Side-chain recognition between a minibinder and a nucleoside deaminase

Target, a nucleoside deaminase from Allokutzneria: MENRDAVRMLDVALAEARAGRAEGGIPIGAALFGADGELLGQGRNRRVQDDDASMHAETSAFRAAGRQRTYRGTTMVTTLSPCWYCSGLVRQFGITGLVVGESRTFAGQHEWLAEAGIEVVLLDDARCRELMSEFISTQPLLWNEDIGVD

Starting design, a helical minibinder of 93 residues: SDEEKMKEIMGMKDPEELIAVAKDILENSDLDDDIDNEIGNIAREQLAVAFFLLKKYGDPNDPETKSLIKQMDKALDELLEKDEEYDAKKAAQ

Predicted structure:
Amino acid sequence: MENRDAVRMLDVALAEARAGRAEGGIPIGAALFGADGELLGQGRNRRVQDDDASMHAETSAFRAAGRQRTYRGTTMVTTLSPCWYCSGLVRQFGITGLVVGESRTFAGQHEWLAEAGIEVVLLDDARCRELMSEFISTQPLLWNEDIGVD
Amino acid sequence: SDEEKMKEIMGMKDPEELIAVAKDILENSDLDDDIDNEIGNIAREQLAVAFFLLKKYGDPNDPETKSLIKQMDKALDELLEKDEEYDAKKAAQ
């Protein structure tokens, strides 16, 4: 995957993350792109907005993309390294590529996915890091709730 | 505000609206702002979203749509090059 394509995909996910923050939600965004680089779906964490802990950014984007005959050749982009739940979704459906905005504020399972043969690009994007750091500093209890920590 | 405009763009599916917003971003947005690289470039993010939506919902046979997609593609590449130059200069300081 070319760096310019990964960065453009991340910009879409970051737009979702910023919209989520403005709504009072957890600022994590994602999108799913097809084999030809077409945008299939995009979404954001909706724990707060929809009162639904299962609606992570990745699951929201996956749902918005609608039913696909195959996920081979698709790329999931997310602003934050995916947790076990969303990494399982990526692996289960054979999503071929993963673009990760950052893994400093939360170290998910993107390395596990790379070991499984998924093409992982970690951009370590300062905008993604800054957005999450600001959120965690101002709403640490909401973040703890979403990652299952008391 | 820029965030309100982004949310409006993200919801667009009408090809004529997408053409209009693509023109607006290319003509009127401050795409080249080195100062904004530390806090992000929201106009670049708007351009990327509009680019993918116009490709998804636009008429692929419309000459204006084709021309805008090419202009947006070029603008996104130029912005990436500038961001890389900015980051390299900052790392060298």
């Amino acid at each position: 995957m070319e760096n310019r394509d990964a960065v453009r995909m991340l910009d879409v996910a970051l737009a979702e993350a910023r919209a989520g923050r403005a709504e009072g939600g957890i600022p994590i965004g994602a999108a799913l792109f097809g084999a030809d680089g077409e945008l299939l779906g995009q979404g954001r964490n909706r724990r707060v907005q929809d009162d639904d802990a299962s609606m992570h950014a990745e699951t929201s984007a996956f749902r918005a993309a609608g039913r696909q005959r195959t996920y081979r050749g698709t790329t999931m982009v997310t602003t934050l390294s995916p947790c076990w739940y969303c990494s399982g979704l990526v692996r289960q459906f054979g999503i071929t590529g993963l673009v990760v905005g950052e893994s400093r504020t939360f170290a998910g399972q993107h390395e596990w996915l790379a070991e499984a043969g998924i093409e992982v690009v970690l951009l370590d994007d300062a905008r993604c890091r800054e957005l999450m750091s600001e959120f965690i500093s101002t709403q640490p209890l909401l973040w703890n709730e979403d990652i299952g920590v008391d | 505000s820029d965030e309100e405009k982004m949310k409006e763009i993200m919801g667009m599916k009408d090809p004529e609206e997408l053409i209009a917003v693509a023109k607006d971003i290319l003509e009127n947005s401050d795409l080249d702002d080195d100062i904004d690289n530390e806090i992000g470039n929201i106009a670049r993010e708007q351009l990327a979203v509009a680019f993918f939506l116009l490709k998804k919902y636009g008429d692929p046979n419309d000459p204006e749509t084709k021309s805008l997609i090419k202009q947006m593609d070029k603008a996104l590449d130029e912005l990436l090059e500038k961001d890389e130059e900015y980051d390299a200069k900052k790392a060298a300081q």

The site lay mainly along a target helix, where Arg4, Arg8, Asp11 and Arg18 were interspersed with nonpolar Val7, Val12, Leu14 and Ala15. Phe33, Leu39 and Leu40 bordered it, as did Arg127 from another helix. All structures were predicted, and every verdict on binding was computed from them rather than measured. Each variant was made from the best design so far, initially the starting design, and its substitutions were kept only if it improved on that design.

1. The first variant had leucine in place of Met6, phenylalanine in place of Met10 and methionine in place of Arg44. Its predicted hold on the target was neither firmer nor looser than the starting design's. In the binder's first helix, both new side chains still met target Ala15, and Phe10 also reached target Gln42. In the third helix, Met44 gave up a salt bridge to target Asp11 but escaped the like charge of target Arg127, possibly an even trade.

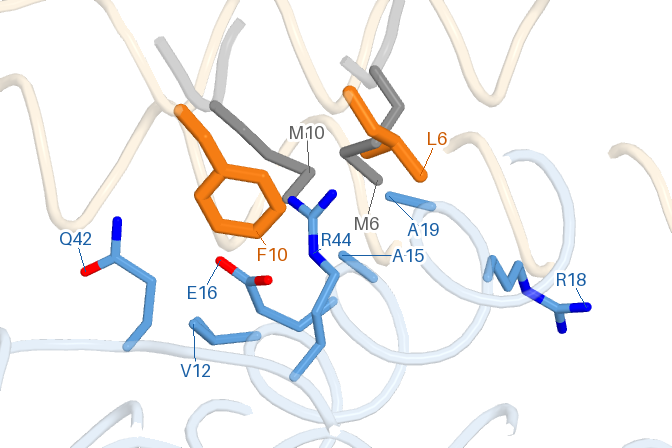
Phenylalanine in place of Met10 and leucine in place of Met6 near target Ala15, Glu16 and Gln42, with old side chains gray, new ones orange and target residues blue. The close-ups each come from a single predicted structure, whose polar contacts are dashed; the description keeps to bonds found in a majority of the models.

2. With alanine in place of Lys7, aspartate in place of Glu45 and glycine in place of Ala48, the variant was predicted to underperform the best design so far by a wide margin. Ala7 lost the salt bridge to target Glu23, and Gly48 no longer rested on target Asp11. The shorter Asp45 still paired with target Arg18 and Arg127, but left target Leu14 and brought its charge near Asp11. Repulsion, lost packing and glycine's tendency to weaken helices may all have contributed.

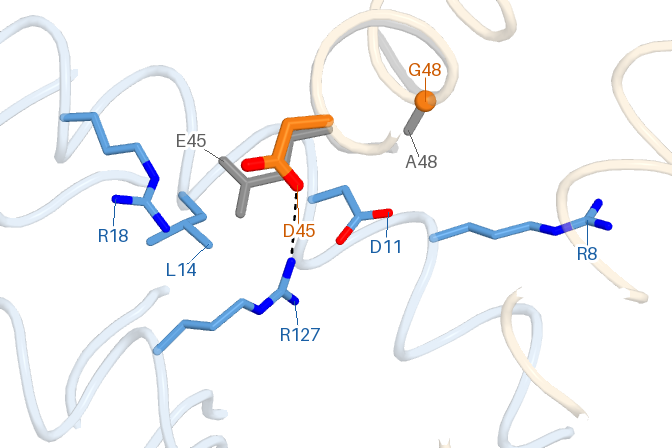
Aspartate in place of Glu45 and glycine in place of Ala48, with target Asp11, Leu14, Arg18 and Arg127.

3. The binder was given phenylalanine in place of Ile39, serine in place of Ala48 and isoleucine in place of Asp73. No net effect on computed binding followed. Phe39 met target Glu130, and the small Ser48 added a hydrogen bond to target Asp11. Ile73, in the fourth helix, forfeited salt bridges to target Arg4 and Arg8, a loss that was either minor or offset by the gains.

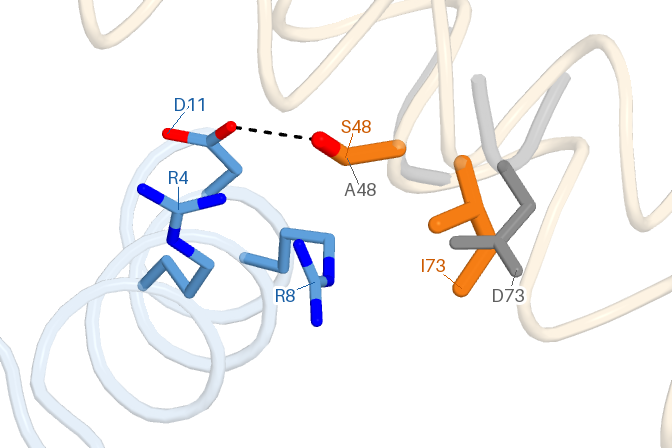
Serine in place of Ala48 and isoleucine in place of Asp73, with target Arg4, Arg8 and Asp11.

4. Asparagine in place of Arg44, isoleucine in place of Phe51 and serine in place of Leu80 yielded a much looser binder in the prediction. Asn44 only grazed target Asp11, and Ile51 lost a faint contact with target Arg8. Leu80 had covered target Arg4 and Val7, whereas serine reached only Arg4, and binder Asp73 and Asp77 each lost a contact with that arginine. This edge of the interface may have depended on leucine's nonpolar bulk.

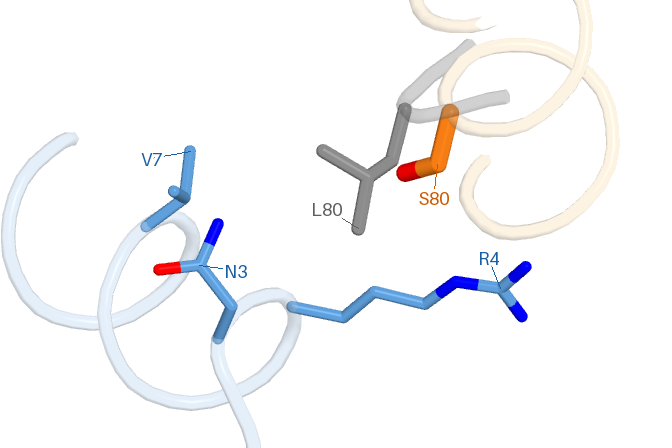
Serine in place of Leu80, with target Asn3, Arg4 and Val7.

5. This variant carried lysine in place of Arg44, serine in place of Lys56 and aspartate in place of Glu84. Its modelled grip was about as firm as that of the best design so far. Lys44 formed no salt bridge to target Asp11, and Asp84 lost a marginal contact with target Asn3. Ser56 hydrogen-bonded to the backbone of target Leu39, though no longer to Leu40. Backbone groups accept neutral partners, so lysine's charge was apparently dispensable.

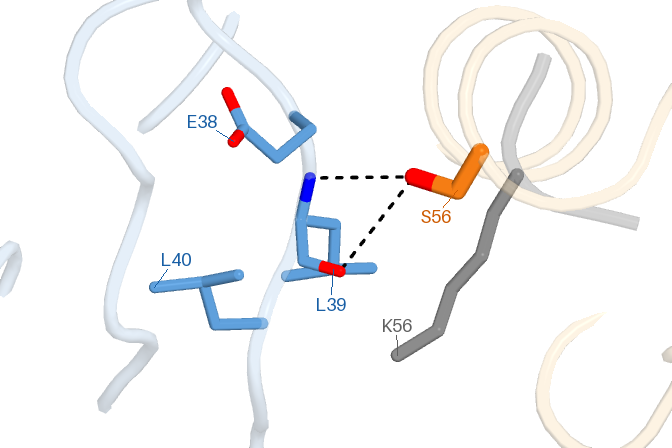
Serine in place of Lys56, with target Glu38, Leu39 and Leu40.

6. The set of isoleucine in place of Met6, glutamine in place of Ile39 and asparagine in place of Glu45 was predicted to match the best design so far. Ile6 stayed against target Ala15, while Gln39 made no lasting contact. Asn45 lost the salt bridges, but hydrogen-bonded to target Arg18 and lay against target Leu14 and Ala15. Being aspartate's size but neutral, it suggested that a short side chain was acceptable here if it brought no negative charge toward target Asp11.

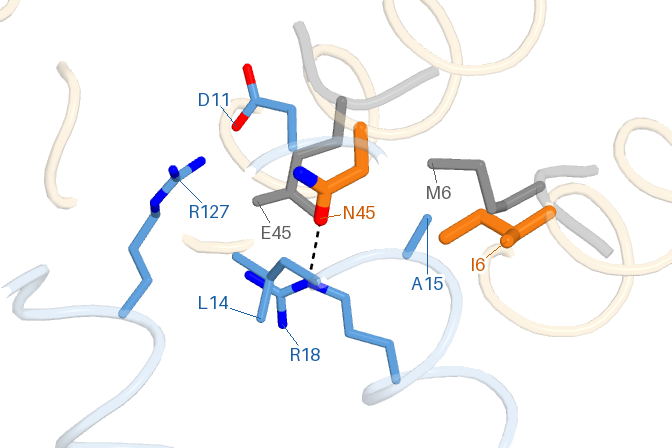
Asparagine in place of Glu45 and isoleucine in place of Met6, with target Leu14, Ala15, Arg18 and Arg127.

7. The binder received alanine in place of Glu38, tyrosine in place of Phe52 and histidine in place of Lys56. Predicted binding was severely impaired. Ala38 lost only a glancing contact with target Glu130, and Tyr52 kept phenylalanine's place among target Arg8, Val12, Phe33 and Leu39. The clearest loss was at His56, which made no hydrogen bond to the target backbone, although the contacts hardly accounted for so large a drop.

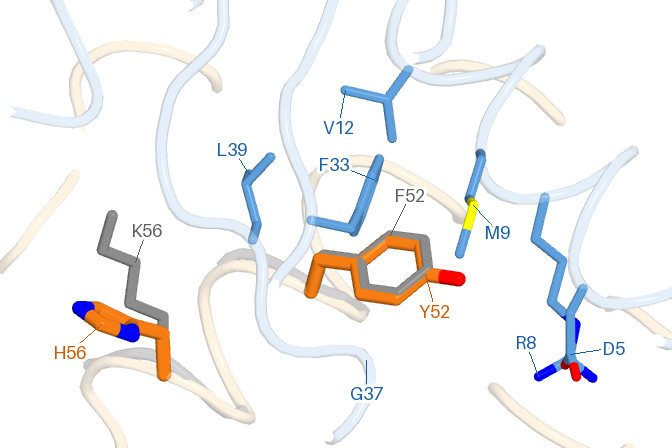
Tyrosine in place of Phe52 and histidine in place of Lys56, with target Arg8, Val12, Phe33 and Leu39.

8. Aspartate in place of Glu45, leucine in place of Ala48 and asparagine in place of Asp77 produced a far weaker predicted binder. The complex could not be modelled reliably, so the new contacts were unknown. Ala48 had sat directly against target Asp11, where a branched, nonpolar leucine might fit poorly, and Asn77 lacked the charge that had paired with target Arg4 and Arg8.

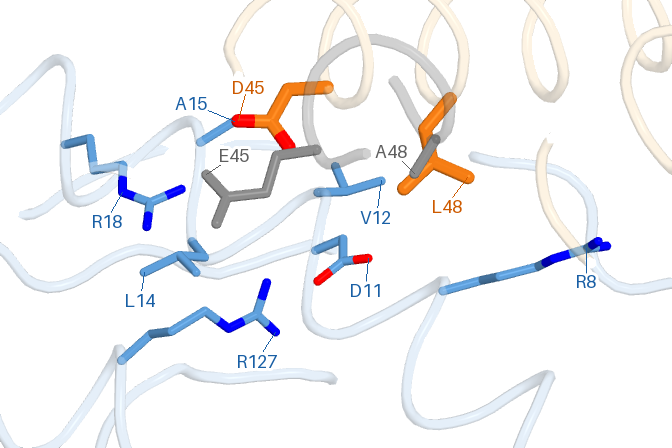
Aspartate in place of Glu45 and leucine in place of Ala48, with target Arg8, Asp11, Leu14 and Arg18.

9. With glutamate in place of Lys7, leucine in place of Ala48 and asparagine in place of Phe52, the expected hold on the target was much looser. Again no trustworthy arrangement emerged. Glu7 reversed a charge that had paired with target Glu23, and Asn52 put a small polar group where a ring had covered a largely nonpolar patch. Leu48 was shared with the previous variant, which cast suspicion on it without isolating it.

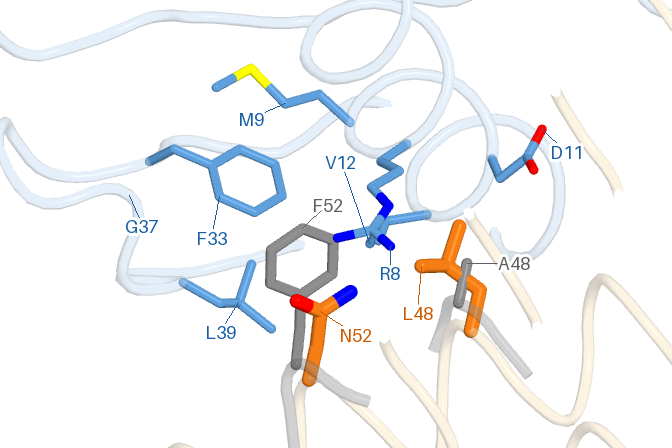
Asparagine in place of Phe52 and leucine in place of Ala48, with target Asp11, Val12, Phe33 and Leu39.

10. A variant with glutamate in place of Arg44, aspartate in place of Glu45 and glutamine in place of Phe51 fell far short of the best design so far in the calculation. Glu44 gained a salt bridge to target Arg127 and Asp45 kept one to target Arg18, but both acids lay near target Asp11. Gln51, like phenylalanine, only brushed target Arg8. Crowded negative charge probably outweighed the new pairing, and binder Asp73 and Asp77 also lost contacts with target Arg4.

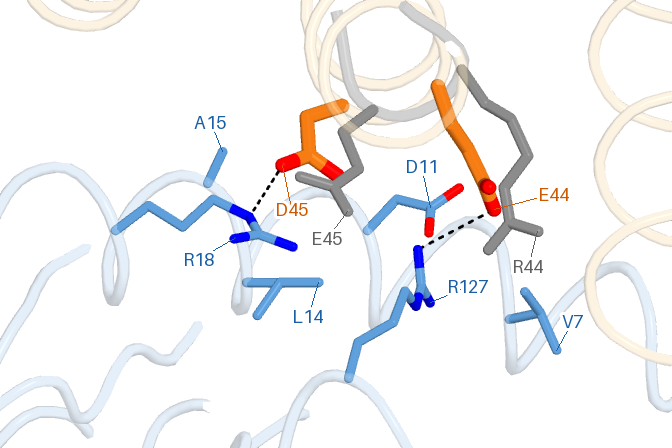
Aspartate in place of Glu45 and glutamate in place of Arg44, with target Asp11, Arg18 and Arg127.

11. The binder was changed by phenylalanine in place of Met10, glutamate in place of Ala48 and leucine in place of Phe52. Computed binding was essentially unaltered. Phe10 again reached target Gln42. Leu52 kept target Phe33 and Leu39 but lost Arg8 and Val12, and binder Lys56 lost its backbone hydrogen bonds. Glu48 lay near target Asp11 yet formed a salt bridge to target Arg8, which may have compensated. Size alone therefore did not seem to govern position 48.

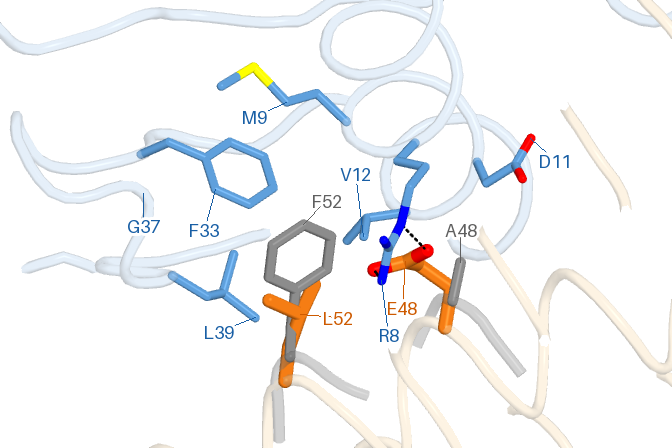
Leucine in place of Phe52 and glutamate in place of Ala48, with target Arg8, Asp11, Phe33 and Leu39.

12. Glutamate in place of Asp36, proline in place of Val49 and glutamine in place of Asp87 gave a binder predicted to be much looser. No dependable complex was obtained. Neither aspartate had made steady contact with the target, whereas Val49 had rested on target Val12. Proline cannot donate a backbone hydrogen bond, and distortion of the third helix was the likeliest explanation.

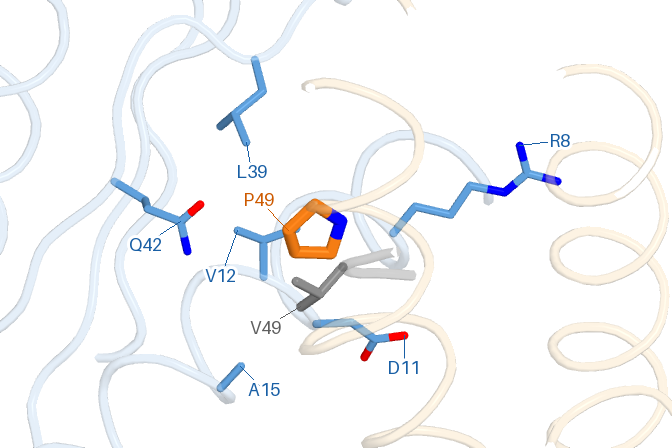
Proline in place of Val49, laid onto the earlier design's pose, with target Asp11, Val12 and Ala15.

13. The next variant had serine in place of Ile42, tyrosine in place of Phe52 and alanine in place of Leu76. Its modelled hold was about level with that of the best design so far. Ser42 lost a slight contact with target Arg18, while Ala76 still met target Arg8 and added Arg4. Tyr52 retained the ring's contacts and reached target Met9. Tyrosine could evidently be accommodated, so it was unlikely to explain variant 7 alone.

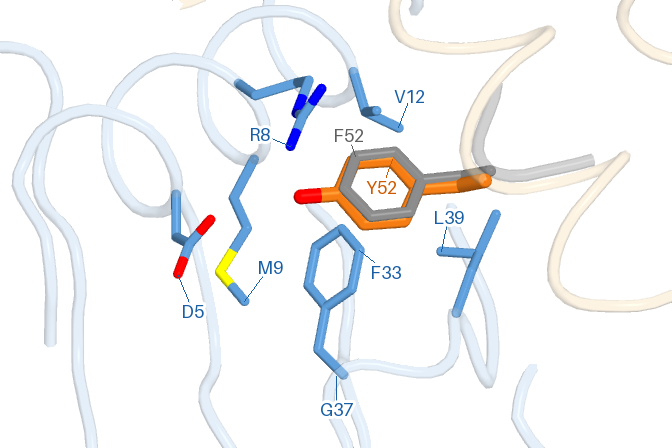
Tyrosine in place of Phe52, with target Arg8, Met9, Val12, Phe33 and Leu39.

14. The combination of histidine in place of Asn37, glutamine in place of Arg44 and glutamine in place of Asp87 was predicted to outperform the starting design, and became the best design so far. His37 made light new contact with target Ala126 and Arg127, while Gln87 stayed off the interface. Gln44 hydrogen-bonded to target Asp11 without placing a positive charge near Arg127, and binder Glu45 settled against target Arg18. These changes looked favorable, but the credit could not be divided.

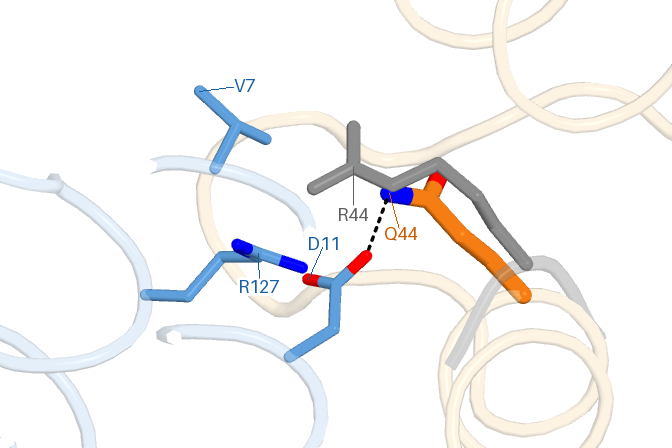
Glutamine in place of Arg44, with target Val7, Asp11 and Arg127.

15. The new design was given glutamate in place of Ile39, tyrosine in place of Gln44 and glutamate in place of Asp73. Predicted binding was impaired. Position 39 kept a backbone hydrogen bond to target Arg18, and Tyr44 still hydrogen-bonded to target Asp11, but Glu73 paired with target Arg8 alone, losing Arg4. Binder Glu45 lost its packing against target Leu14 and Arg18, and binder Val49 left target Val12, perhaps because the bulky ring displaced their helix.

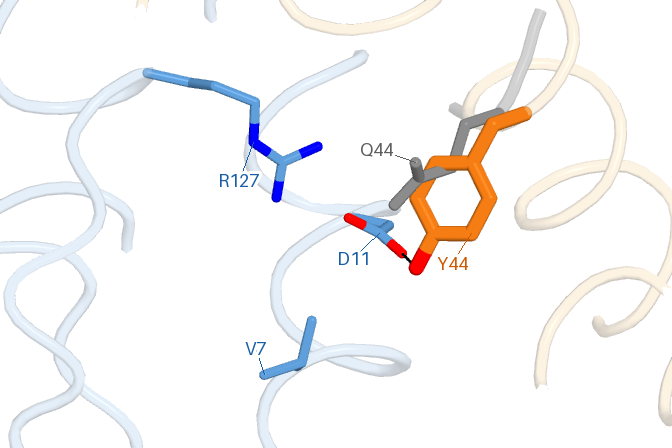
Tyrosine in place of Gln44, with target Val7, Asp11 and Arg127.

16. Leucine in place of Lys7, aspartate in place of Ala48 and proline in place of Leu76 yielded a far looser modelled binder than variant 14. Leu7 lost the salt bridge to target Glu23. Asp48, like glutamate earlier, paired with target Arg8 while lying near Asp11, and binder Gln44 lost its hydrogen bond to that aspartate. Pro76 still touched Arg8. Since alanine had been tolerated there, strain in the fourth helix seemed a likelier cost than reduced size.

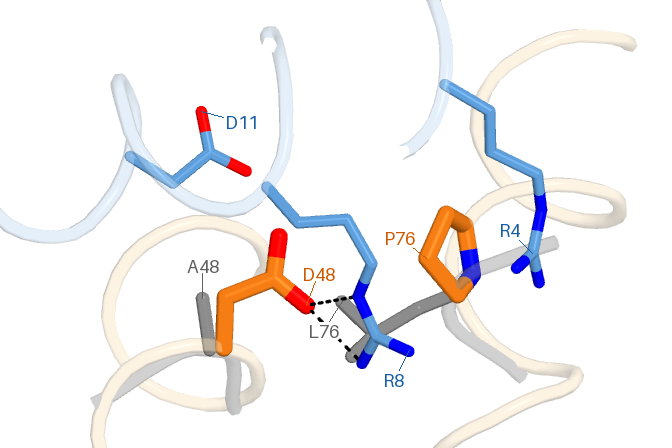
Aspartate in place of Ala48 and proline in place of Leu76, with target Arg4, Arg8 and Asp11.

17. With threonine in place of Ile35, lysine in place of Glu38 and arginine in place of Gln44, the predicted hold was firmer than that of variant 14, and the substitutions were kept. Arg44 restored the salt bridge to target Asp11, along with the like charge near target Arg127. Thr35 made no steady contact, and Lys38 lay near the similarly charged target Arg18. Binder Met10 and Ile42 now rested on Arg18 and binder Asn41 on Arg127, while the first helix left target Ala15 and Glu16. This repacking may have helped, but the contacts did not clearly explain the gain.

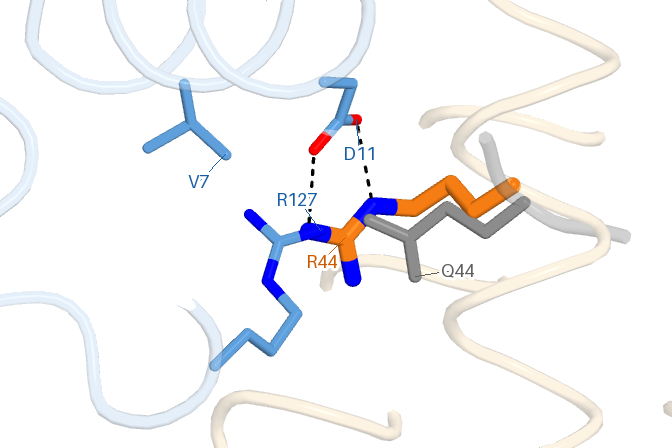
Arginine in place of Gln44, with target Val7, Asp11 and Arg127.

Variant 17 was the best design overall, with a confidently modelled interface and far better predicted binding than the starting design. Its sequence was: SDEEKMKEIMGMKDPEELIAVAKDILENSDLDDDTDHKIGNIAREQLAVAFFLLKKYGDPNDPETKSLIKQMDKALDELLEKDEEYQAKKAAQ

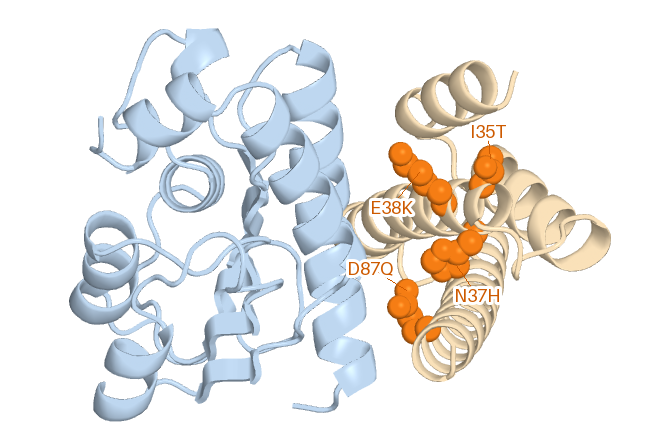
The whole final complex, with the target pale blue, the binder pale orange and side chains that differ from the start as orange spheres.

The final design differed from the start only by Thr35, His37, Lys38 and Gln87, none a principal contact. Because substitutions always came in groups, the preferences at single positions remained inferences.

The predictions favored an interface carried by the binder's third and fourth helices. Position 44 suited arginine or glutamine, each able to bond to target Asp11. Position 45 suited glutamate, which reached target Arg18 and Arg127, and tolerated asparagine. Position 48 accepted alanine, serine or a glutamate paired with target Arg8. Nonpolar contact came from Val49 on target Val12, Leu80 on target Arg4 and Val7, and phenylalanine at 52 on target Val12, Phe33 and Leu39, with tyrosine or leucine as possible alternatives. Lysine or serine at 56 bonded to the target backbone, and aspartates at 73 and 77 complemented target Arg8, though the first was replaceable. The predictions disfavored variants with proline inside these helices, glutamate at 44 or aspartate at 45 beside target Asp11, glycine, leucine or aspartate at 48, and small polar residues at 52 or 80.